# Mutations in a nanobody designed against CheW

The target is the chemotaxis protein CheW from Marinomonas.

Target sequence: SLLMEATPEQEPTLEVEQVVEPTPTPKVAKTDPLPWAKGRFECLLFYVGGLKMAVPLVELGGIFQSGEEKITSIFGQPDWFIGVANVGDFNLRTVDTARWVMPNHYQGELKEHFKFVIQLDRSNWGVACEKVAEAITLEPSQVKWRNDRSKRPWLAGTVIDHMCAILDVQGFIELLDDPQNGFKGSLK

Starting nanobody (VHH), numbered sequentially along the chain: QVQLVESGGGSVQAGGSLRLSCAASGSTSSILSVGWFRQAPGKEREGVAALILIIGYTYYANSVKGRFTVSLDNAKNTVYLQMNSLKPEDTALYYCAAGKAAHFGRIPPSNYDYWGQGTQVTVSA

Here is the predicted structure of the unmutated complex.
């Protein structure tokens, strides 16, 4: 519903910007600290196939209500690609998130039951999820950070008290853009 | 399908306060965010504040930070903009807007699907 009980206003105010084409974010080595995690930061909590996940608000583009009915399928794409979500003026390449984050325990259920698409940064990628929850504020000391993210580039670490995985958004985008993972973009 | 009605505008001297209301009706369950915008004569409409309803997160334009506060009355389907320490530069037509998506980091008008008619705020020196 529109008026779900919401957490009161939060102290930090994000800047309001005019329409500006973003400069590409510099790549971060998989062994280097993430730039947004040097001090206190905020995350959105959400759920993928029963798994609790977190995404940093500074790398979150938007949250869209979208299910299977708003997806346009594209032939010849990998199993982790659901299709294109047409949400307002945006066309988001929608990812079956559970296939990446829980591949050994996943039977395809999210693909049929997701209700939200979370846009990764300002990219054309969105991750499907079943439920969004609240924003939380974390100190870096509350997270068990991955020292080397090479094996699971999407995973920044885990929140100790919430037992949830924090996304490395840029690492995930790199995975999704990598042609060796099967996605055929419009680079003709 | 969603109707938004602003109220609470008026004239006030610099340093004063006003509270704007945005009452929502219709298919409001699809709304993830509400934004407040303003447009002064001869200027482009600009975002003032946003409430991301689904997670209870608020943020503000730098020009109003610390002076304006967004709040929600869930029982009345009404979002408020409390404006304190008003300045002549705050004079504008104020709009509320509602979006079926929640966008972060920016409040451009193109991100919002439903708009109210606007309510005038005039701040005299």
């Amino acid at each position: 519903s529109l008026l779900m009980e919401a957490t009161p206003e939060q102290e930090p105010t994000l800047e309001v910007e005019q329409v500006v084409e973003p400069t590409p974010t510099p790549k971060v080595a998989k062994t280097d600290p993430l730039p947004w995690a040097k001090g206190r930061f905020e995350c959105l909590l959400f759920y993928v196939g029963g798994l609790k996940m977190a995404v940093p608000l500074v790398e979150l583009g938007g949250i869209f209500q979208s299910g299977e009915e708003k997806i346009t399928s594209i032939f010849g794409q990998p199993d982790w690609f659901i299709g294109v979500a047409n949400v307002g003026d945006f066309n988001l390449r929608t990812v079956d998130t559970a296939r990446w984050v829980m591949p050994n325990h996943y039977q395809g259920e999210l693909k049929e039951h997701f209700k939200f698409v979370i846009q990764l940064d300002r990219s054309n990628w969105g991750v499907a999820c079943e439920k969004v929850a609240e924003a939380i504020t974390l100190e870096p000391s509350q997270v068990k950070w991955r020292n080397d993210r090479s094996k699971r580039p999407w995973l920044a670490g885990t929140v100790i008290d919430h037992m949830c995985a924090i996304l490395d958004v840029q690492g995930f985008i790199e995975l999704l853009d990598d042609p060796q993972n099967g996605f055929k973009g419009s680079l003709k | 399908q969603v109707q938004l009605v602003e109220s609470g505008g008026g004239s006030v001297q610099a340093g004063g306060s006003l509270r704007l209301s945005c009452a929502a009706s219709g298919s409001t369950s699809s709304i993830l965010s509400v934004g407040w915008f303003r447009q002064a004569p001869g200027k482009e409409r600009e975002g003032v504040a946003a409430l991301i309803l689904i997670i209870g997160y608020t943020y503000y334009a730098n020009s109003v930070k610390g002076r304006f506060t967004v709040s929600l009355d869930n029982a009345k389907n009404t979002v408020y903009l409390q404006m304190n320490s008003l300045k002549p530069e705050d004079t504008a037509l104020y709009y509320c807007a509602a979006g079926k998506a929640a966008h972060f980091g920016r409040i451009p008008p193109s991100n919002y699907d439903y708009w109210g008619q606007g309510t005038q705020v005039t701040v005299s020196a």

Nothing here is measured experimentally: all structures and effects on binding are computed predictions.

## Trial 1: p.Gly105Arg

The CDR3 mutation p.Gly105Arg is expected to enhance affinity. Glycine only grazes target Arg122, whereas arginine forms a salt bridge with target Asp121, rests against Val58 and hydrogen-bonds to its backbone. The binder repositions, and its Phe104 gains contact with target Leu57. Reach and complementary charge probably explain the gain, and this variant becomes the parent sequence.

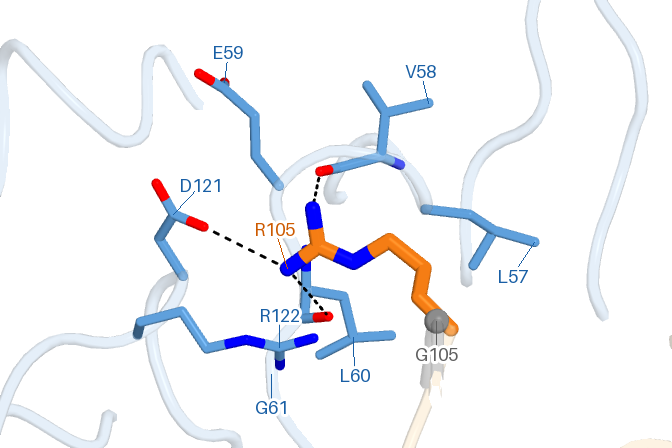
The p.Gly105Arg site, with the old residue in gray, the new in orange and target residues, including Val58, Asp121 and Arg122, in blue. Each close-up shows one of several predicted models, with close polar atoms joined by dashes; the text goes by what most predictions agree on, which may be fewer bonds.

## Trial 2: p.His103Trp

With p.His103Trp, the design is superior by the score. Histidine contacts target Phe64 and Phe90; tryptophan keeps both and adds Val87 and Gly88, suggesting that its larger ring covers this hydrophobic patch more fully. In the adjusted pose, the binder's Ser30 backbone hydrogen-bonds to target Gln65, and its Arg106 meets target Arg122. The mutation is retained.

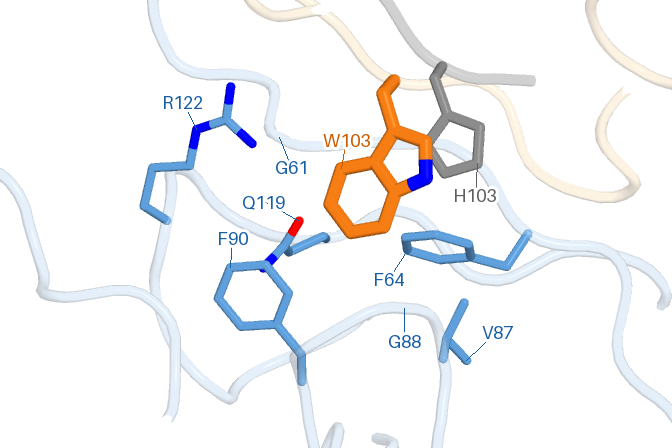
p.His103Trp beside target Phe64, Val87, Gly88 and Phe90.

## Trial 3: p.Ser29Leu, p.Ala102Pro and p.Phe104Trp

Together, p.Ser29Leu, p.Ala102Pro and p.Phe104Trp are expected to reduce affinity greatly. In the parent sequence, Ser29 has no stable contact, while Ala102 and Phe104 form backbone hydrogen bonds with target Ile63 and Gly61, respectively. The variant cannot be placed reliably. Proline lacks an amide hydrogen and could disrupt this pairing, but its effect is not isolated.

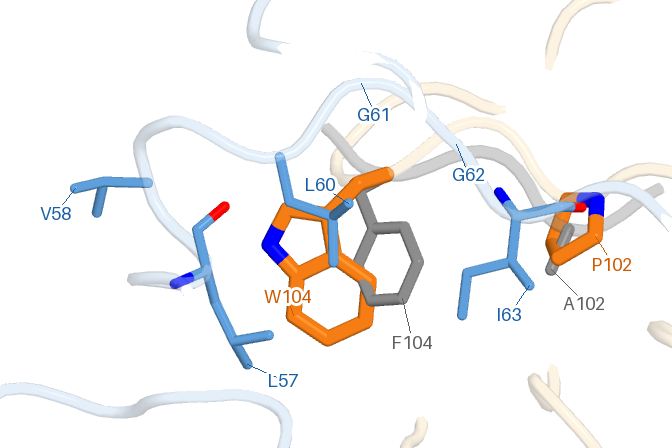
p.Phe104Trp and p.Ala102Pro superimposed on the parent pose, near target Leu57, Gly61 and Ile63.

## Trial 4: p.Ile55Trp, p.Tyr57Asp and p.Arg105Lys

The combination of p.Ile55Trp, p.Tyr57Asp and p.Arg105Lys is far inferior by the score. Trp55 keeps target Leu44 but trades Glu134 for Leu57, Leu60 and Ile63 as the binder moves. Asp57 replaces a hydrogen bond to target Glu42 with a nearby like charge, Lys105 holds none of arginine's contacts, and binder Leu32 and Ile54 lose packing. Any of these changes could contribute.

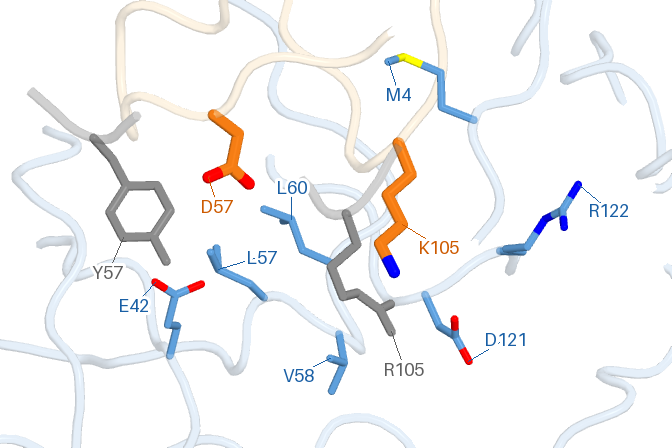
p.Arg105Lys and p.Tyr57Asp with target Glu42, Val58 and Asp121.

## Trial 5: p.Ala101Ile

Predicted affinity is essentially unchanged by p.Ala101Ile. Isoleucine keeps alanine's contact with target Phe64 and adds Val87, but binder Trp103 loses target Gly88. The changes may offset each other, and the parent sequence keeps alanine.

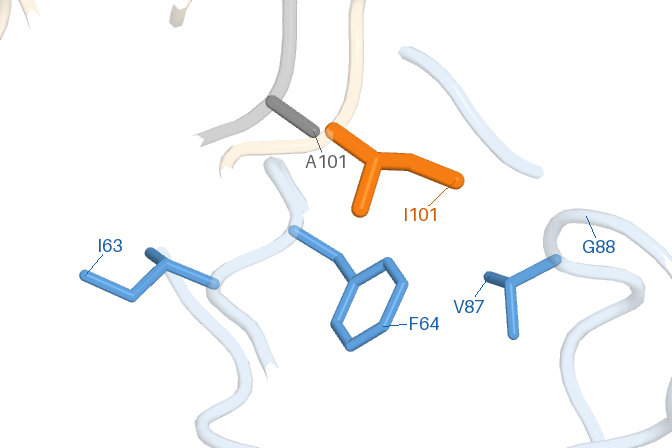
p.Ala101Ile next to target Phe64 and Val87.

## Trial 6: p.Phe104His

A large reduction in affinity is expected from p.Phe104His. Phenylalanine lies against target Leu57, Leu60, Gly61 and Ile63. Histidine preserves the Gly61 backbone bond and hydrogen-bonds to the Leu57 backbone, but packs only against Leu60. The binder moves, and its Arg105 loses bonds to target Val58 and Asp121. New hydrogen bonds, including two elsewhere, apparently cannot compensate.

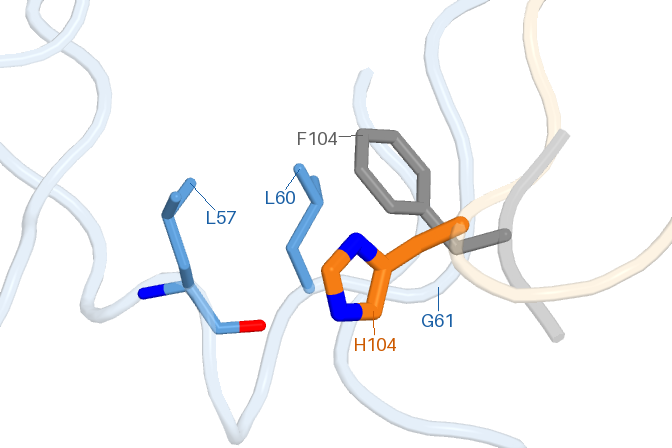
p.Phe104His near target Leu57, Leu60 and Gly61, with the parent superimposed on the new pose.

## Trial 7: p.Phe104Thr

The p.Phe104Thr variant is far inferior to the parent sequence by the score. Threonine touches target Leu60 and hydrogen-bonds to its backbone, but gives up phenylalanine's other packing and the Gly61 bond. A short polar side chain probably leaves too much nonpolar surface uncovered.

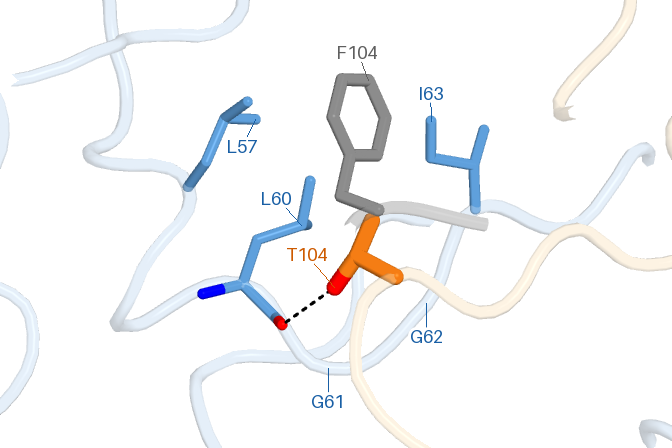
p.Phe104Thr with target Leu57, Leu60, Gly61 and Ile63.

## Trial 8: p.Phe104Tyr

The mutation p.Phe104Tyr is expected to reduce affinity, though less severely than histidine or threonine. Tyrosine keeps target Leu57, Leu60 and the Gly61 backbone bond, but no longer packs against Gly61 or Ile63. Binder Arg105 also loses its bonds to target Val58 and Asp121. The ring seems to preserve part of the fit, while the hydroxyl may force the change in pose.

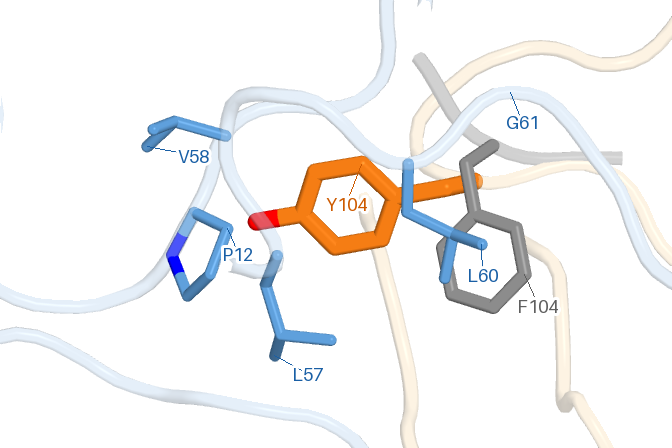
p.Phe104Tyr near target Leu57, Val58 and Leu60, with the parent overlaid on the new pose.

## Trial 9: p.Phe104Trp, p.Arg105Lys and p.Arg106Pro

By the score, the variant carrying p.Phe104Trp, p.Arg105Lys and p.Arg106Pro is far inferior. Trp104 still reaches target Leu57, Leu60 and Ile63 but loses Gly61. Neither Lys105 nor Pro106 makes a lasting contact, where the arginines engage target Val58, Asp121 and Arg122. Binder Ser30 and Leu32 also lose contacts, and no single mutation can be blamed.

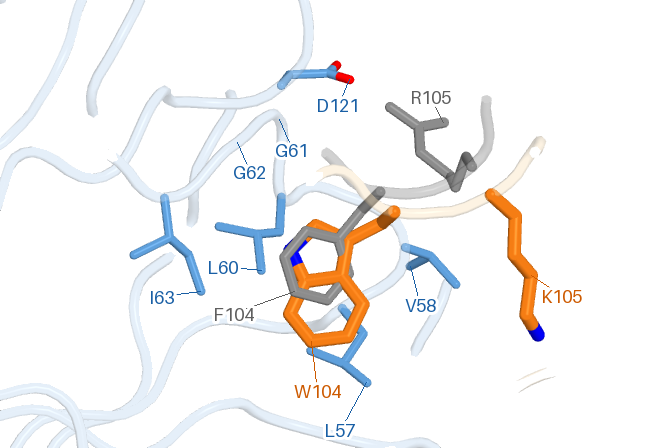
p.Phe104Trp and p.Arg105Lys beside target Leu57, Leu60, Ile63 and Asp121.

## Trial 10: p.Leu32Tyr

In CDR1, p.Leu32Tyr is expected to reduce affinity sharply. Leucine sits against target Ile63, Phe64 and Gln65. Tyrosine hydrogen-bonds to Gln65 and reaches Phe116 but leaves the first two, and binder Ser30 loses its bond to target Gln65. The longer ring probably fits this strand less closely.

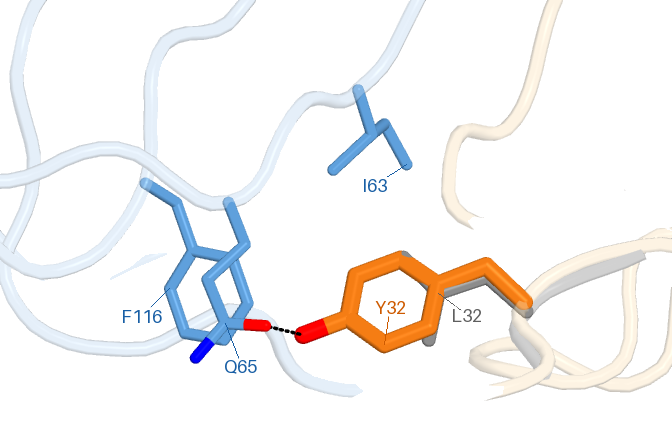
p.Leu32Tyr with target Ile63, Gln65 and Phe116, the parent superimposed on the new pose.

## Trial 11: p.Phe104Asn

Introducing p.Phe104Asn makes the design far inferior by the score. Asparagine hydrogen-bonds to the backbones of target Leu57 and Leu60 and keeps the Gly61 bond, yet only Leu60 remains as a packing partner. Polar bonds again appear to be a poor exchange for hydrophobic coverage.

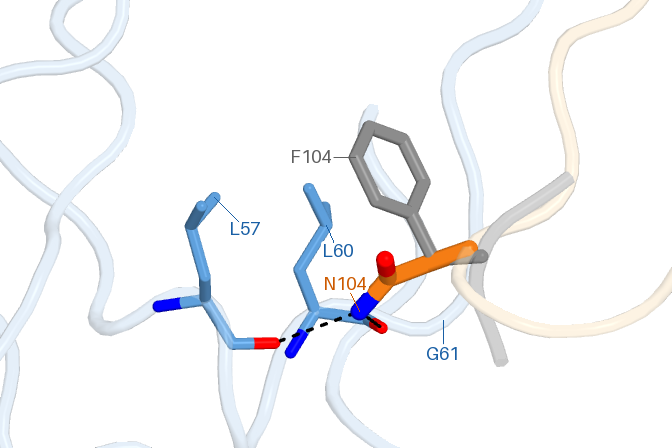
p.Phe104Asn beside target Leu57, Leu60 and Gly61, the parent overlaid on the new pose.

## Trial 12: p.Ala102Tyr

Affinity is expected to be much reduced by p.Ala102Tyr. Like alanine, tyrosine makes only the backbone hydrogen bond to target Ile63. The binder moves, losing its Ser30 bond to target Gln65 and its Arg106 packing against target Arg122. The added bulk may displace the loop, although the local contacts do not explain so large a penalty.

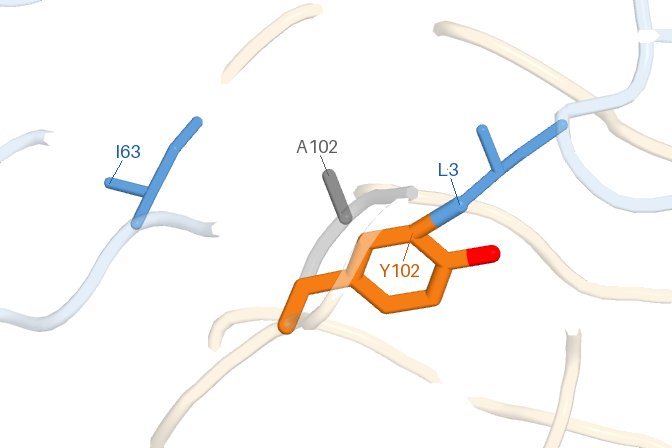
p.Ala102Tyr with target Leu3 and Ile63.

## Trial 13: p.Ala102Leu, p.Phe104Ser and p.Arg105Asn

Combining p.Ala102Leu, p.Phe104Ser and p.Arg105Asn gives a far inferior design by the score. No dependable binding geometry emerges, so the new contacts are unknown. Plausible causes include bulk at position 102, removal of the ring covering target Leu57 and Leu60, and loss of the charge facing target Asp121.

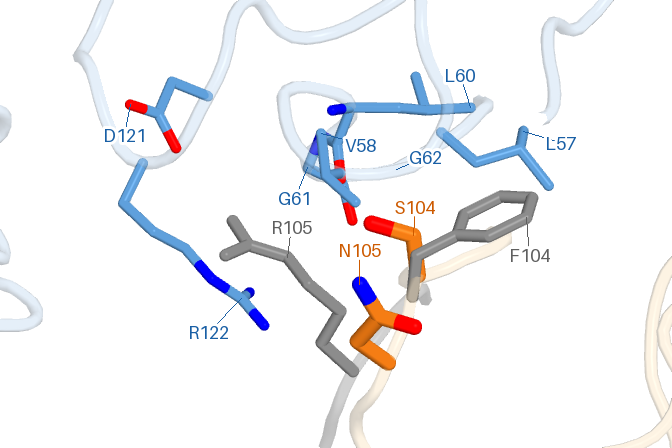
p.Arg105Asn and p.Phe104Ser superimposed on the parent pose, near target Leu57, Leu60 and Asp121.

## Trial 14: p.Tyr57Met

The CDR2 mutation p.Tyr57Met is about level with the parent sequence by the score. Methionine loses tyrosine's packing and hydrogen bond with target Glu42, keeps Leu57 and adds Pro12. That bond may be dispensable when nonpolar contact remains. The mutation is not carried forward.

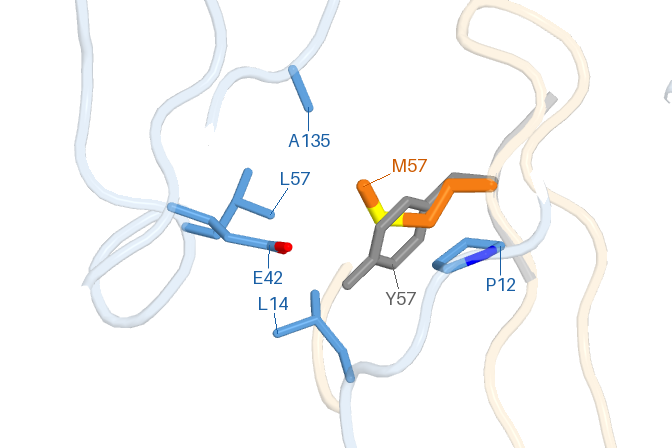
p.Tyr57Met near target Pro12, Glu42 and Leu57, the parent overlaid on the new pose.

## Trial 15: p.Ile54Leu, p.Ile55Val and p.Asn111Asp

Jointly, p.Ile54Leu, p.Ile55Val and p.Asn111Asp are expected to enhance affinity. Leu54 keeps target Phe116 and Val132, Val55 keeps target Leu44 but loses Glu134, and Asp111 drops asparagine's marginal contact with target Gly88 and Asp89. As the pose adjusts, binder Arg105 gains a hydrogen bond to the target Leu57 backbone, while binder Ala101 leaves target Phe64. These contacts do not clearly explain the gain. All three mutations enter the parent sequence.

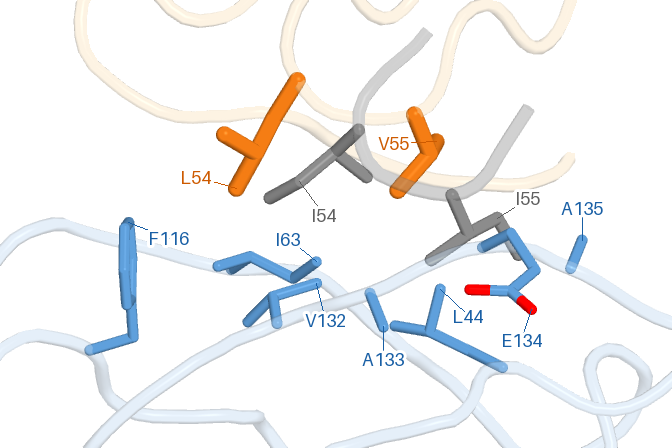
p.Ile54Leu and p.Ile55Val with target Leu44, Phe116, Val132 and Glu134.

## Trial 16: p.Pro108Arg

The p.Pro108Arg variant is superior by the score and becomes the parent sequence. Proline has no persistent contact, whereas arginine forms a salt bridge with target Asp89. In the new pose, binder Arg106 also pairs with Asp89, and binder Ile107 meets target Val16. Both the added charge and the release of proline's backbone constraint may help.

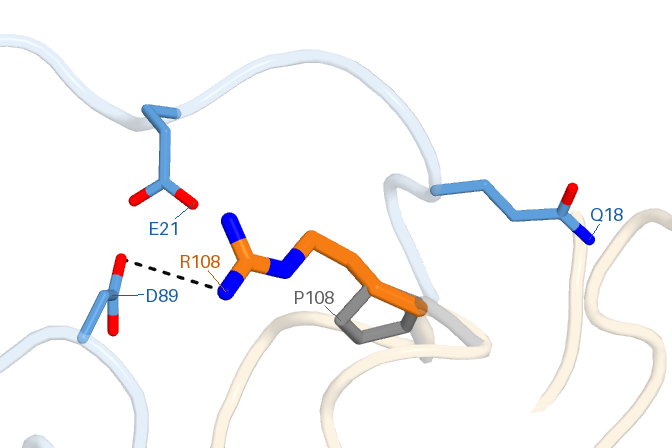
p.Pro108Arg near target Gln18, Glu21 and Asp89, the parent superimposed on the new pose.

## Trial 17: p.Ser29Gly

No appreciable change in affinity is expected from p.Ser29Gly. Serine only brushes target Leu2 and Gln65, and glycine only Gln65, which suggests a peripheral position. Serine stays.

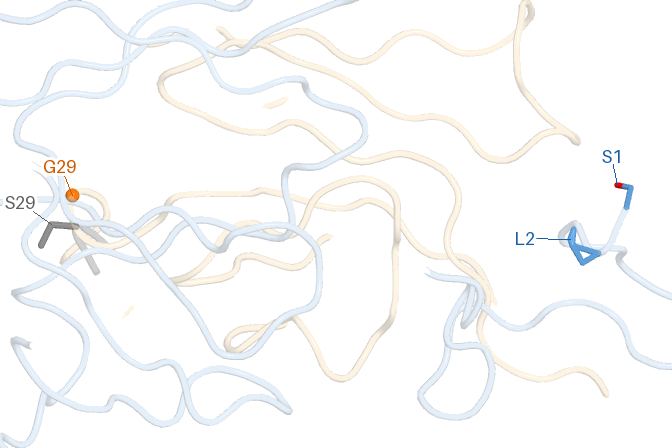
p.Ser29Gly with target Ser1 and Leu2.

## The resulting design

The best design, from trial 16, carries p.Ile54Leu, p.Ile55Val, p.His103Trp, p.Gly105Arg, p.Pro108Arg and p.Asn111Asp. It is far superior to the starting nanobody by the score, and its interface is predicted with confidence.

Final sequence: QVQLVESGGGSVQAGGSLRLSCAASGSTSSILSVGWFRQAPGKEREGVAALILLVGYTYYANSVKGRFTVSLDNAKNTVYLQMNSLKPEDTALYYCAAGKAAWFRRIRPSDYDYWGQGTQVTVSA

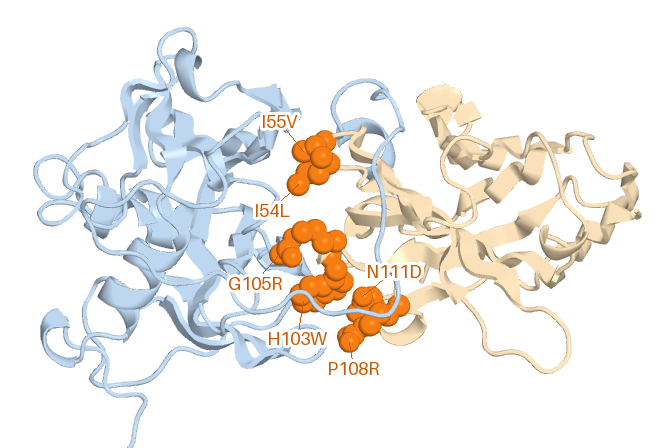
The whole final complex, with the target pale blue, the binder pale orange and side chains that differ from the start as orange spheres.

## What the predictions favor against CheW

The predictions favor a CDR3 whose backbone, at positions 102 and 104, pairs with target Ile63 and Gly61. Around this pairing they favor small Ala102, a large aromatic at 103 over target Val87 and Phe90, and phenylalanine at 104 across target Leu57, Leu60 and Ile63. Arginine suits position 105, where it reaches target Asp121 and nearby backbone, and position 108, where it joins binder Arg106 at target Asp89.

Outside CDR3, the modelled interface rests on moderate aliphatic side chains: Leu32 against target Ile63 to Gln65, Leu54 against target Phe116 and Val132, and Val55 against target Leu44 and, in the final model, Glu134. Position 57 accepts tyrosine or methionine. CDR2 and framework residues also contact the target's N-terminal segment, but their contribution is untested.

The predictions argue against replacing Phe104, even with tyrosine, and against bulky rings at 32 or 102. Lysine at 105 and an acidic residue facing target Glu42 also look unfavorable, though both appear only alongside other mutations. At positions 32 and 104, new hydrogen bonds are not expected to repay lost hydrophobic packing.